# Mutating a minibinder against human T cell receptor alpha variable 9-2

The target is human T cell receptor alpha variable 9-2.

Target sequence: DSVTQMEGPVTLSEEAFLTINCTYTATGYPSLFWYVQYPGEGLQLLLKATKADDKGSNKGFEATYRKETTSFHLEKGSVQVSDSAVYFCALS

Starting binder sequence: SEEELLEALSSSAMTMIMEFKKGDAMFRVSFRSNGDGTYTITEIVAENISEDDPIYKRFMKALSKAPKKMSLKQPLKLFNKLLKVLNQ

Structure prediction before any mutation:
Amino acid sequence: DSVTQMEGPVTLSEEAFLTINCTYTATGYPSLFWYVQYPGEGLQLLLKATKADDKGSNKGFEATYRKETTSFHLEKGSVQVSDSAVYFCALS
Amino acid sequence: SEEELLEALSSSAMTMIMEFKKGDAMFRVSFRSNGDGTYTITEIVAENISEDDPIYKRFMKALSKAPKKMSLKQPLKLFNKLLKVLNQ
């Protein structure tokens, strides 16, 4: 067994989905950003979205600016060992 | 520059997540930003691994020794330590 607070935690195939949640609180319409830092590397911008309903994408990752839920969840459908990293969600 | 990015991130980051994948197993450590360049652990998730597994035990033991509140540079140190534990 395992300790988890997420639904559908088990993926037994080569297809592994990554969803990293991000919600925000802001007045107005901030730009939203995901940054990543891989082992031994510097911080880099992964993707961004500047207005509601924009979708950012890069390196197989996607995130959609959802004003209705104030969210910018990061998704990737084919997660690899090399995706092990530190991820940061930010606004401006 | 990287220094400018780190400074901007210290004031604008809302959430930090450490993601680890080892074979089919996944570990995720989630942090909230405290707004002052520090982060506090909010959630620890492990998937596709038994808590009886030596890897699980080593990962959780190493994580239990980490400060619950840490500056931006401490997350990198912790990430690298946990990654090494997973690769033992």
């Amino acid at each position: 067994d395992s300790v988890t607070q997420m639904e559908g935690p088990v993926t037994l195939s080569e297809e592994a989905f990554l969803t990293i949640n991000c919600t925000y609180t802001a007045t107005g319409y901030p730009s939203l950003f995901w940054y990543v830092q891989y082992p031994g590397e510097g911080l880099q911008l992964l993707l961004k979205a500047t207005k509601a309903d924009d979708k950012g994408s890069n390196k197989g990752f996607e995130a959609t600016y959802r004003k209705e839920t104030t969210s910018f969840h990061l998704e990737k459908g084919s997660v690899q060992v090399s995706d092990s990293a530190v991820y940061f969600c930010a606004l401006s | 520059s990287e220094e400018e990015l780190l400074e901007a991130l210290s004031s604008s980051a809302m959430t930090m997540i450490m993601e680890f994948k080892k074979g089919d197993a996944m570990f995720r450590v989630s942090f909230r930003s405290n707004g002052d360049g520090t982060y506090t652990i909010t959630e620890i998730v492990a998937e596709n691994i038994s808590e009886d597994d030596p890897i699980y035990k080593r990962f959780m033991k190493a994580l239990s020794k980490a400060p619950k509140k840490m500056s931006l540079k401490q997350p990198l140190k912790l990430f690298n330590k946990l990654l090494k534990v997973l690769n033992q």

Every structure and binding outcome here is a prediction drawn from a modeled interface, not a measurement.

## S12Y, I17R and A46T

What happens when the binder takes S12Y in a loop, I17R in its first strand and A46T in its third?

Result: The mutant ranks far lower than the starting design and has no reliable bound pose. Binder I17 originally rests against target I20 and W34, a nonpolar patch that probably suits charged arginine poorly. Binder S12 and A46 make little or no contact, so I17R is the main suspect, though it is not tested alone.

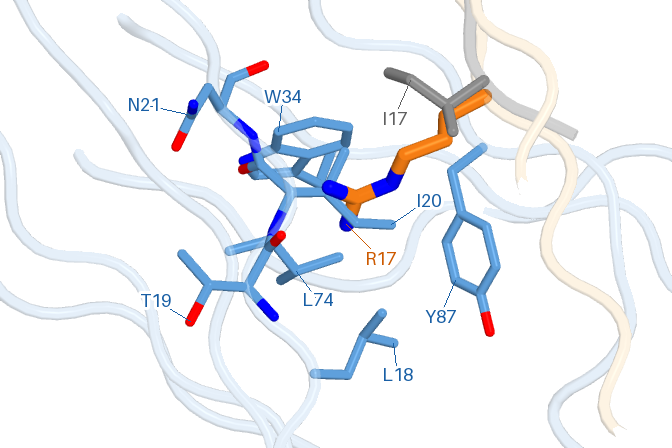
I17R is overlaid on the earlier pose near target I20, W34 and Y87, with the old side chain gray, the new one orange and target residues blue. These views use one predicted model apiece and draw its polar contacts as dashes; only those that persist from model to model count as bonds in the text.

## F20H, E43V and L76I

How does the binder fare with F20H and E43V in its strands and L76I in its third helix?

Result: Predicted affinity decreases sharply, and the binder cannot be placed with confidence. In the starting design, L76 leans on target Q37, F20 grazes target S84, and E43 has no steady partner. These modest contacts do not explain so large a loss.

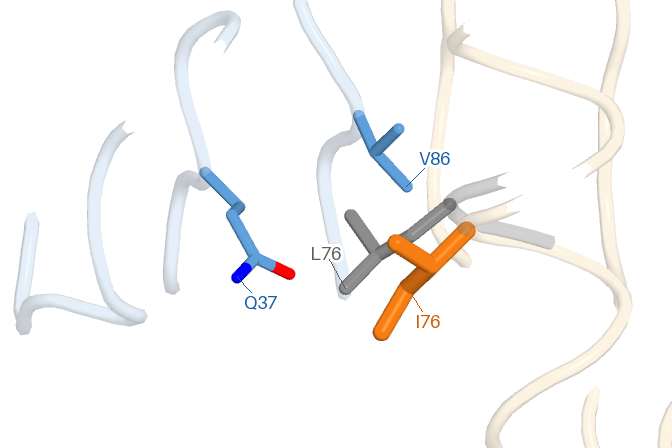
L76I is laid onto the earlier pose beside target Q37 and V86.

## M14P, R28H and F79S

What follows from M14P in the binder's first strand, R28H in its second and F79S in its third helix?

Result: The combination is expected to hurt greatly, and no dependable complex emerges. Binder M14 has a backbone hydrogen bond with target C89, and proline, lacking an amide hydrogen, may disrupt this strand pairing. Serine also removes the binder F79 ring that covers target P39, S84, A85 and V86.

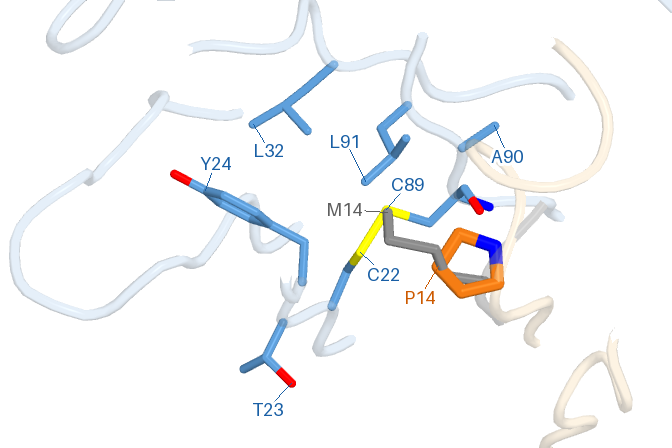
M14P is superimposed on the earlier pose near target Y24, C89, A90 and L91.

## A13P, E19F and F79Y

Where does the binder rank with A13P in a loop, E19F in the first strand and F79Y in the third helix?

Result: It ranks far higher and becomes the best design so far, so all three mutations carry forward. Binder F19 keeps the glutamate's contacts with target L18 and Y87 and its backbone bond to A85, while adding V79 and D83. A neutral ring plausibly suits this largely nonpolar patch better than a negative charge near target D83.

Binder Y79 gives up target P39 but stays against A85 and V86 and forms hydrogen bonds to the backbone of S84 and A85. Binder P13, like the alanine, only brushes the target, while binder R28 now meets target L18. No mutant separates the three contributions.

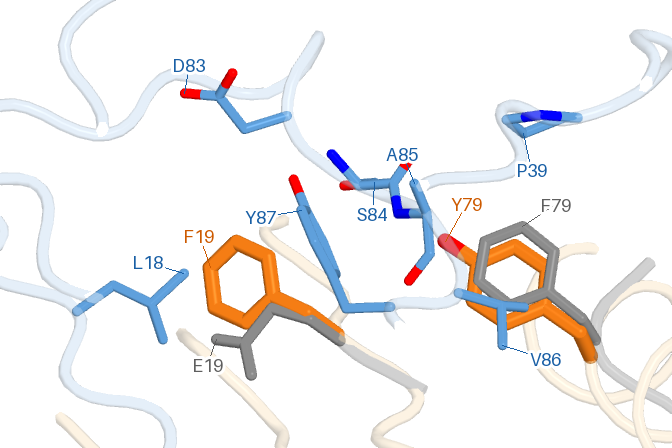
E19F and F79Y appear with target L18, P39, D83, S84, A85, V86 and Y87.

## T15I, M16G and Y39W

What do T15I and M16G in the binder's first strand do alongside Y39W in its third?

Result: They are expected to reduce affinity and are not kept. Binder I15 adds a contact with target C22, and W39 reaches target F88. However, glycine loses the packing of binder M16 against target V86 and F88, and binder I17 slips away from target W34. Lost packing and a more flexible strand may outweigh the gains.

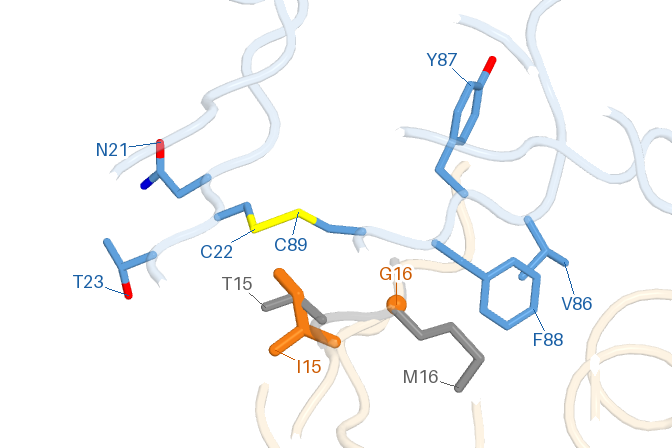
T15I and M16G are shown with target C22, V86, F88 and C89.

## L5F, L9F and Y79V

Suppose the binder's first helix takes L5F and L9F, and its third takes Y79V. Which way does the prediction move?

Result: Predicted affinity decreases steeply, leaving no trustworthy pose. Binder L5 and L9 sit against target Y35 and L43, where a pair of rings might be crowded. Valine also cannot make the side-chain hydrogen bonds that binder Y79 offers the target backbone.

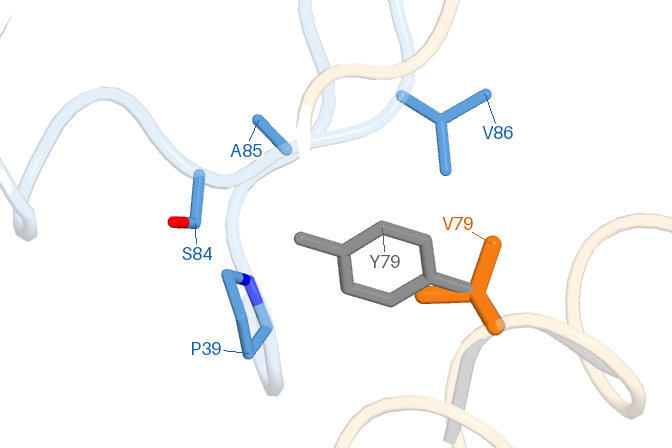
Y79V is overlaid on the earlier pose beside target P39, S84, A85 and V86.

## L5F, F20M and E47D

What if L5F comes instead with the binder strand mutations F20M and E47D?

Result: The ranking is essentially unchanged, and the best design so far stays. Binder F5 keeps target L43 and trades Y35 for F88, while binder L9 loses target L43. Binder M20 only skims target S84, as the phenylalanine does, and D47 has no steady contact. A ring at position 5 thus seems tolerable, pointing to L9F, Y79V or the combination in the previous mutant.

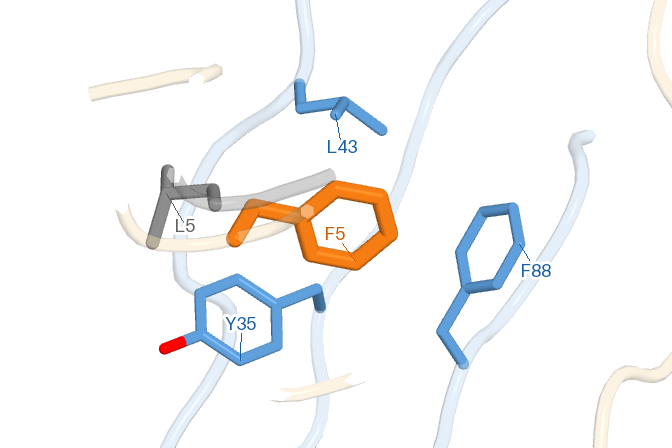
L5F is shown among target Y35, L43 and F88.

## L6M, K21S and L83Y

How does the binder respond to K21S in its first strand, with L6M and L83Y in its helices?

Result: This mutant ranks far lower. Binder S21 retains the backbone hydrogen bond to target S84 but loses the lysine's packing against V79, Q80 and V81. Lysine's long carbon chain can serve as a packing surface, which serine cannot match. Binder Y83 also loses the leucine's contact with target P39, and closer contact between binder M6 and target L43 apparently fails to compensate.

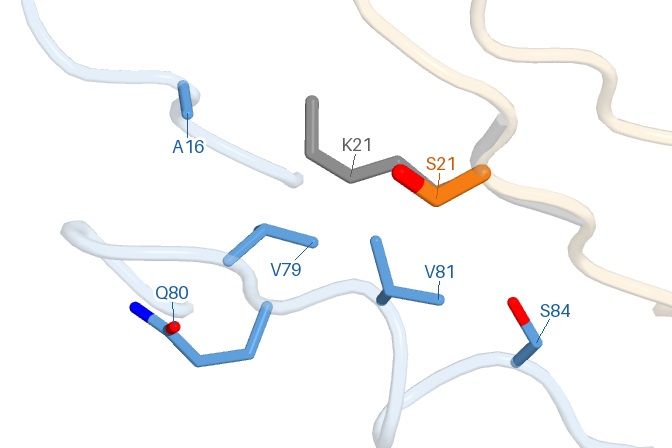
K21S appears beside target V79, Q80, V81 and S84.

## M16F, M18F and K21P

What comes of placing M16F, M18F and K21P together in the binder's first strand?

Result: The set is expected to reduce affinity greatly, and its placement is uncertain. Both binder methionines lie against target V86, where rigid rings may fit less easily. Proline could also distort the backbone where binder K21 bonds to target S84.

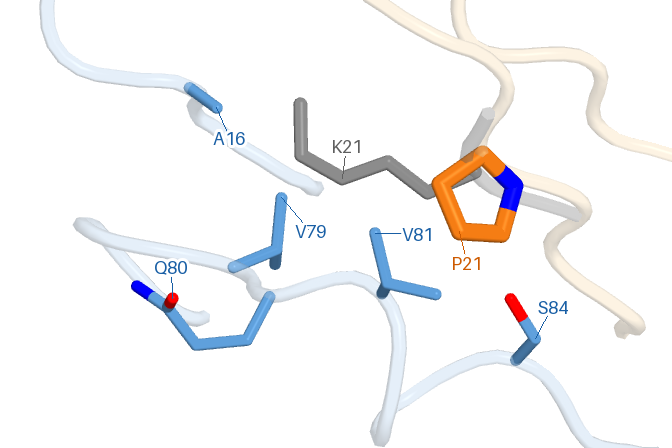
K21P is laid onto the earlier pose near target V79, Q80, V81 and S84.

## M14I, F20T and K21Y

How do M14I, F20T and K21Y play out along that same strand?

Result: The design ranks far lower, with no convincing bound arrangement. In the best design so far, M14 meets target C89 and A90, and K21 lies along target V79, Q80 and V81. A bulky tyrosine may be unable to follow the lysine's path, although the other mutations could share the blame.

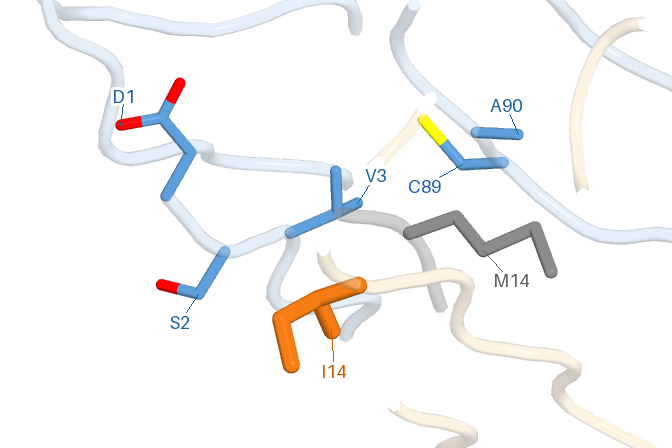
M14I is shown with target V3, C89 and A90.

## K21Y, L76N and Y79L

And if K21Y is paired with L76N and Y79L in the binder's third helix?

Result: A large decrease in predicted affinity follows, again without a reliable pose. Besides replacing binder K21, the mutant puts a polar residue where L76 meets target Q37 and removes the hydroxyl of binder Y79. Any of these could contribute.

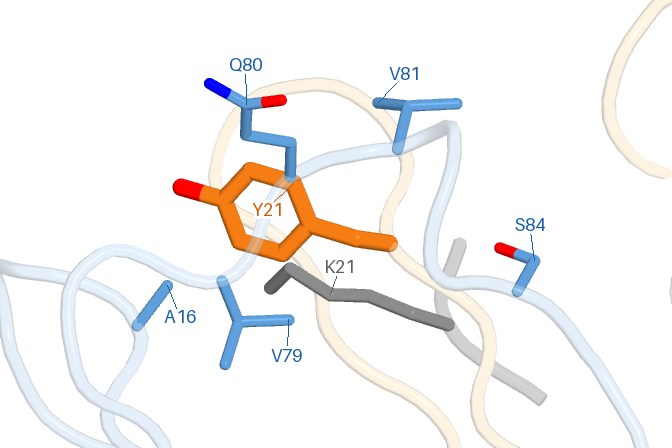
K21Y is drawn beside target V79, Q80, V81 and S84.

## M16S, F19K and Y79K

What is the effect of M16S and F19K in the binder's first strand, plus Y79K in its third helix?

Result: These mutations are expected to hurt severely, and the complex cannot be modeled confidently. The original side chains cover target residues including L18, V86, Y87 and F88. A small serine and two charged lysines are probably poor partners for so hydrophobic a surface.

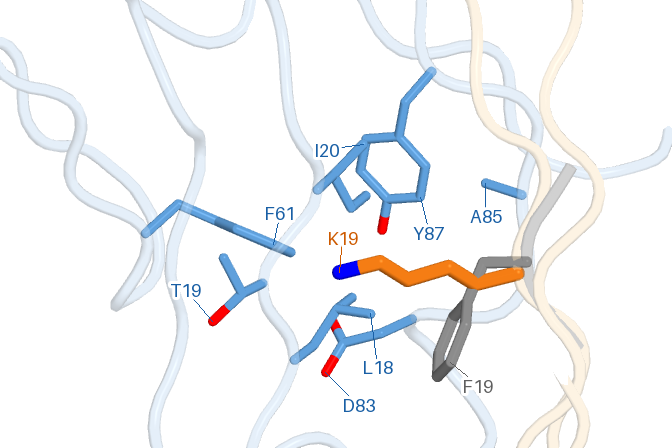
F19K is superimposed on the earlier pose near target L18, D83, A85 and Y87.

## M16I, I17V and Y79W

Where do the binder's strand mutations M16I and I17V lead when joined by Y79W in the helix?

Result: The mutant ranks far below the best design so far. Binder I16 loses target V86, and V17 loses target W34. Binder W79 reaches target P39 but lacks the tyrosine's hydrogen bonds, while binder L76 parts from target Q37. Hydrophobic character alone seems insufficient here, with reach and hydrogen bonding likely to matter too.

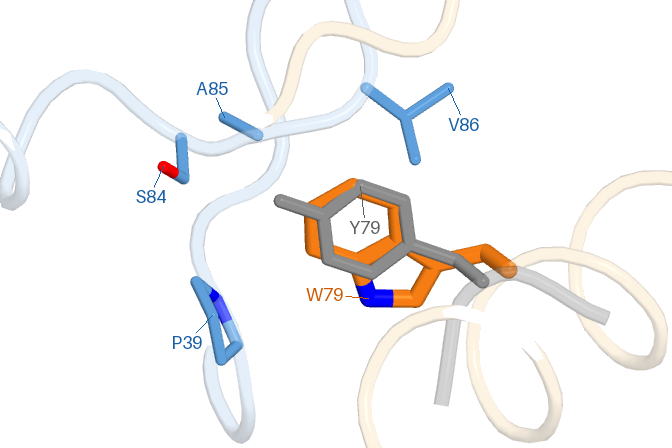
Y79W appears with target P39, S84, A85 and V86.

## P13M, I17Y and Y79K

What happens with P13M in the binder's loop, I17Y in its first strand and Y79K in its third helix?

Result: Predicted affinity decreases by a wide margin. Binder Y17 gains target L18 and Y87 but loses W34, and binder K79 keeps only target V86, with no hydrogen bonds. Binder M13 finds target F88 and S12 bonds to the backbone of target L91, yet these additions apparently cannot offset the losses.

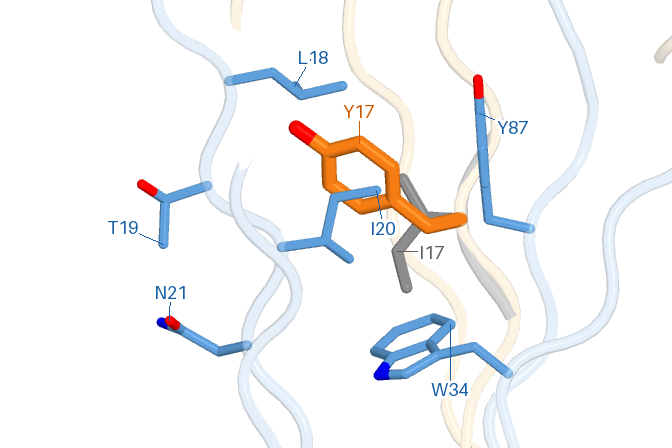
I17Y is shown among target L18, I20, W34 and Y87.

## F19L, F20Y and M26I

How do F19L and F20Y in the binder's first strand fare with M26I in its second?

Result: Together they are expected to reduce affinity markedly. Binder L19 retains most of the phenylalanine's contacts but no longer reaches target V79, and I26 loses the methionine's contact with target A16. Binder Y20 stays marginal. Incomplete filling around position 19 is a plausible cause, though the contact changes look small for such a drop.

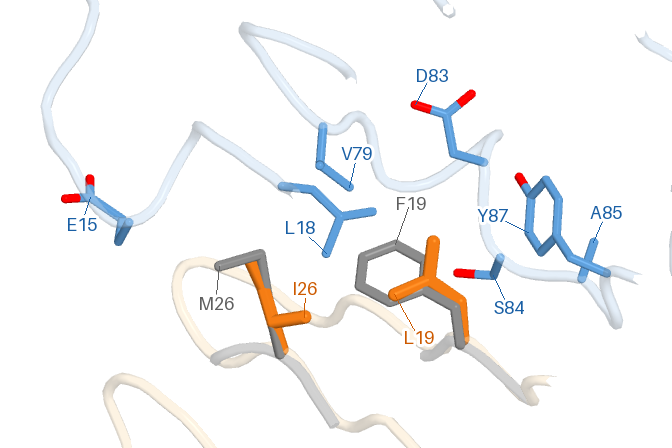
F19L and M26I appear with target E15, L18, V79, D83 and Y87.

## M14A, S30T and Y39W

What do M14A, S30T and Y39W, in the binder's first, second and third strands, do together?

Result: They are expected to enhance affinity, and the mutant becomes the best design so far. Binder W39 gains target F88, whereas the tyrosine has no steady contact. Binder E2 now hydrogen bonds to target Q37 and rests against G42 and L43. Binder A14 only grazes target C89 and A90, T30 makes no lasting contact, and binder L9, R28 and L76 each lose a partner.

Y39W also occurs in the lower-ranked mutant with T15I and M16G, so it does not guarantee a gain. It may help when binder M16 remains in place.

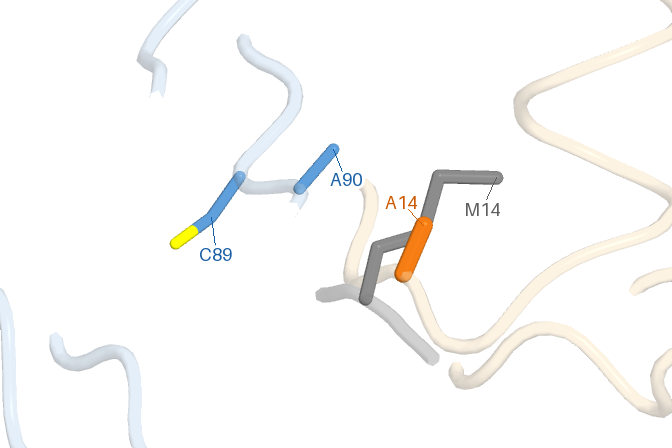
M14A is shown beside target C89 and A90.

## The resulting design and what this target favors

The best design overall carries A13P, M14A, E19F, S30T, Y39W and F79Y. It ranks far higher than the start, and its interface is predicted with confidence.

Final binder sequence: SEEELLEALSSSPATMIMFFKKGDAMFRVTFRSNGDGTWTITEIVAENISEDDPIYKRFMKALSKAPKKMSLKQPLKLYNKLLKVLNQ

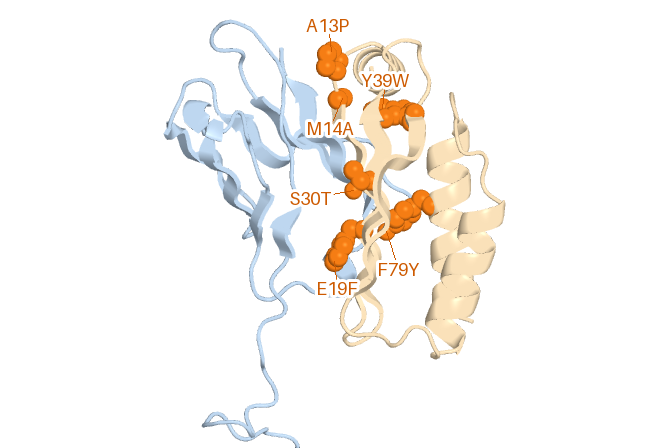
The whole final complex shows the target in pale blue and the binder in pale orange, with side chains that differ from the start as orange spheres.

The predictions favor a binder strand that pairs with the target's backbone, joining binder positions 15, 17 and 19 to target C89, Y87 and A85. Because mutations come in groups, individual side-chain preferences are inferences. Along that strand, they point to flexible methionine at 16 and 18 over target V86, isoleucine at 17 reaching target W34, phenylalanine at 19 spanning target L18 and V79, and a long lysine at 21 along target V79 to V81.

Around the strand, the favored binder has tyrosine at 79 to hydrogen bond with the target backbone at A85, and leucine at 83 against target P39. Its nonpolar residues at 5, 6, 9 and 39 cover target Y35, L43 and F88, while its E2 bonds to target Q37. Binder position 14 can be small, and position 5 accepts a ring.

The predictions argue against proline or glycine within the pairing strand, charges at binder positions 17, 19 or 79, shorter side chains at 16, 17, 19 or 21, and giving up the tyrosine hydroxyl at 79.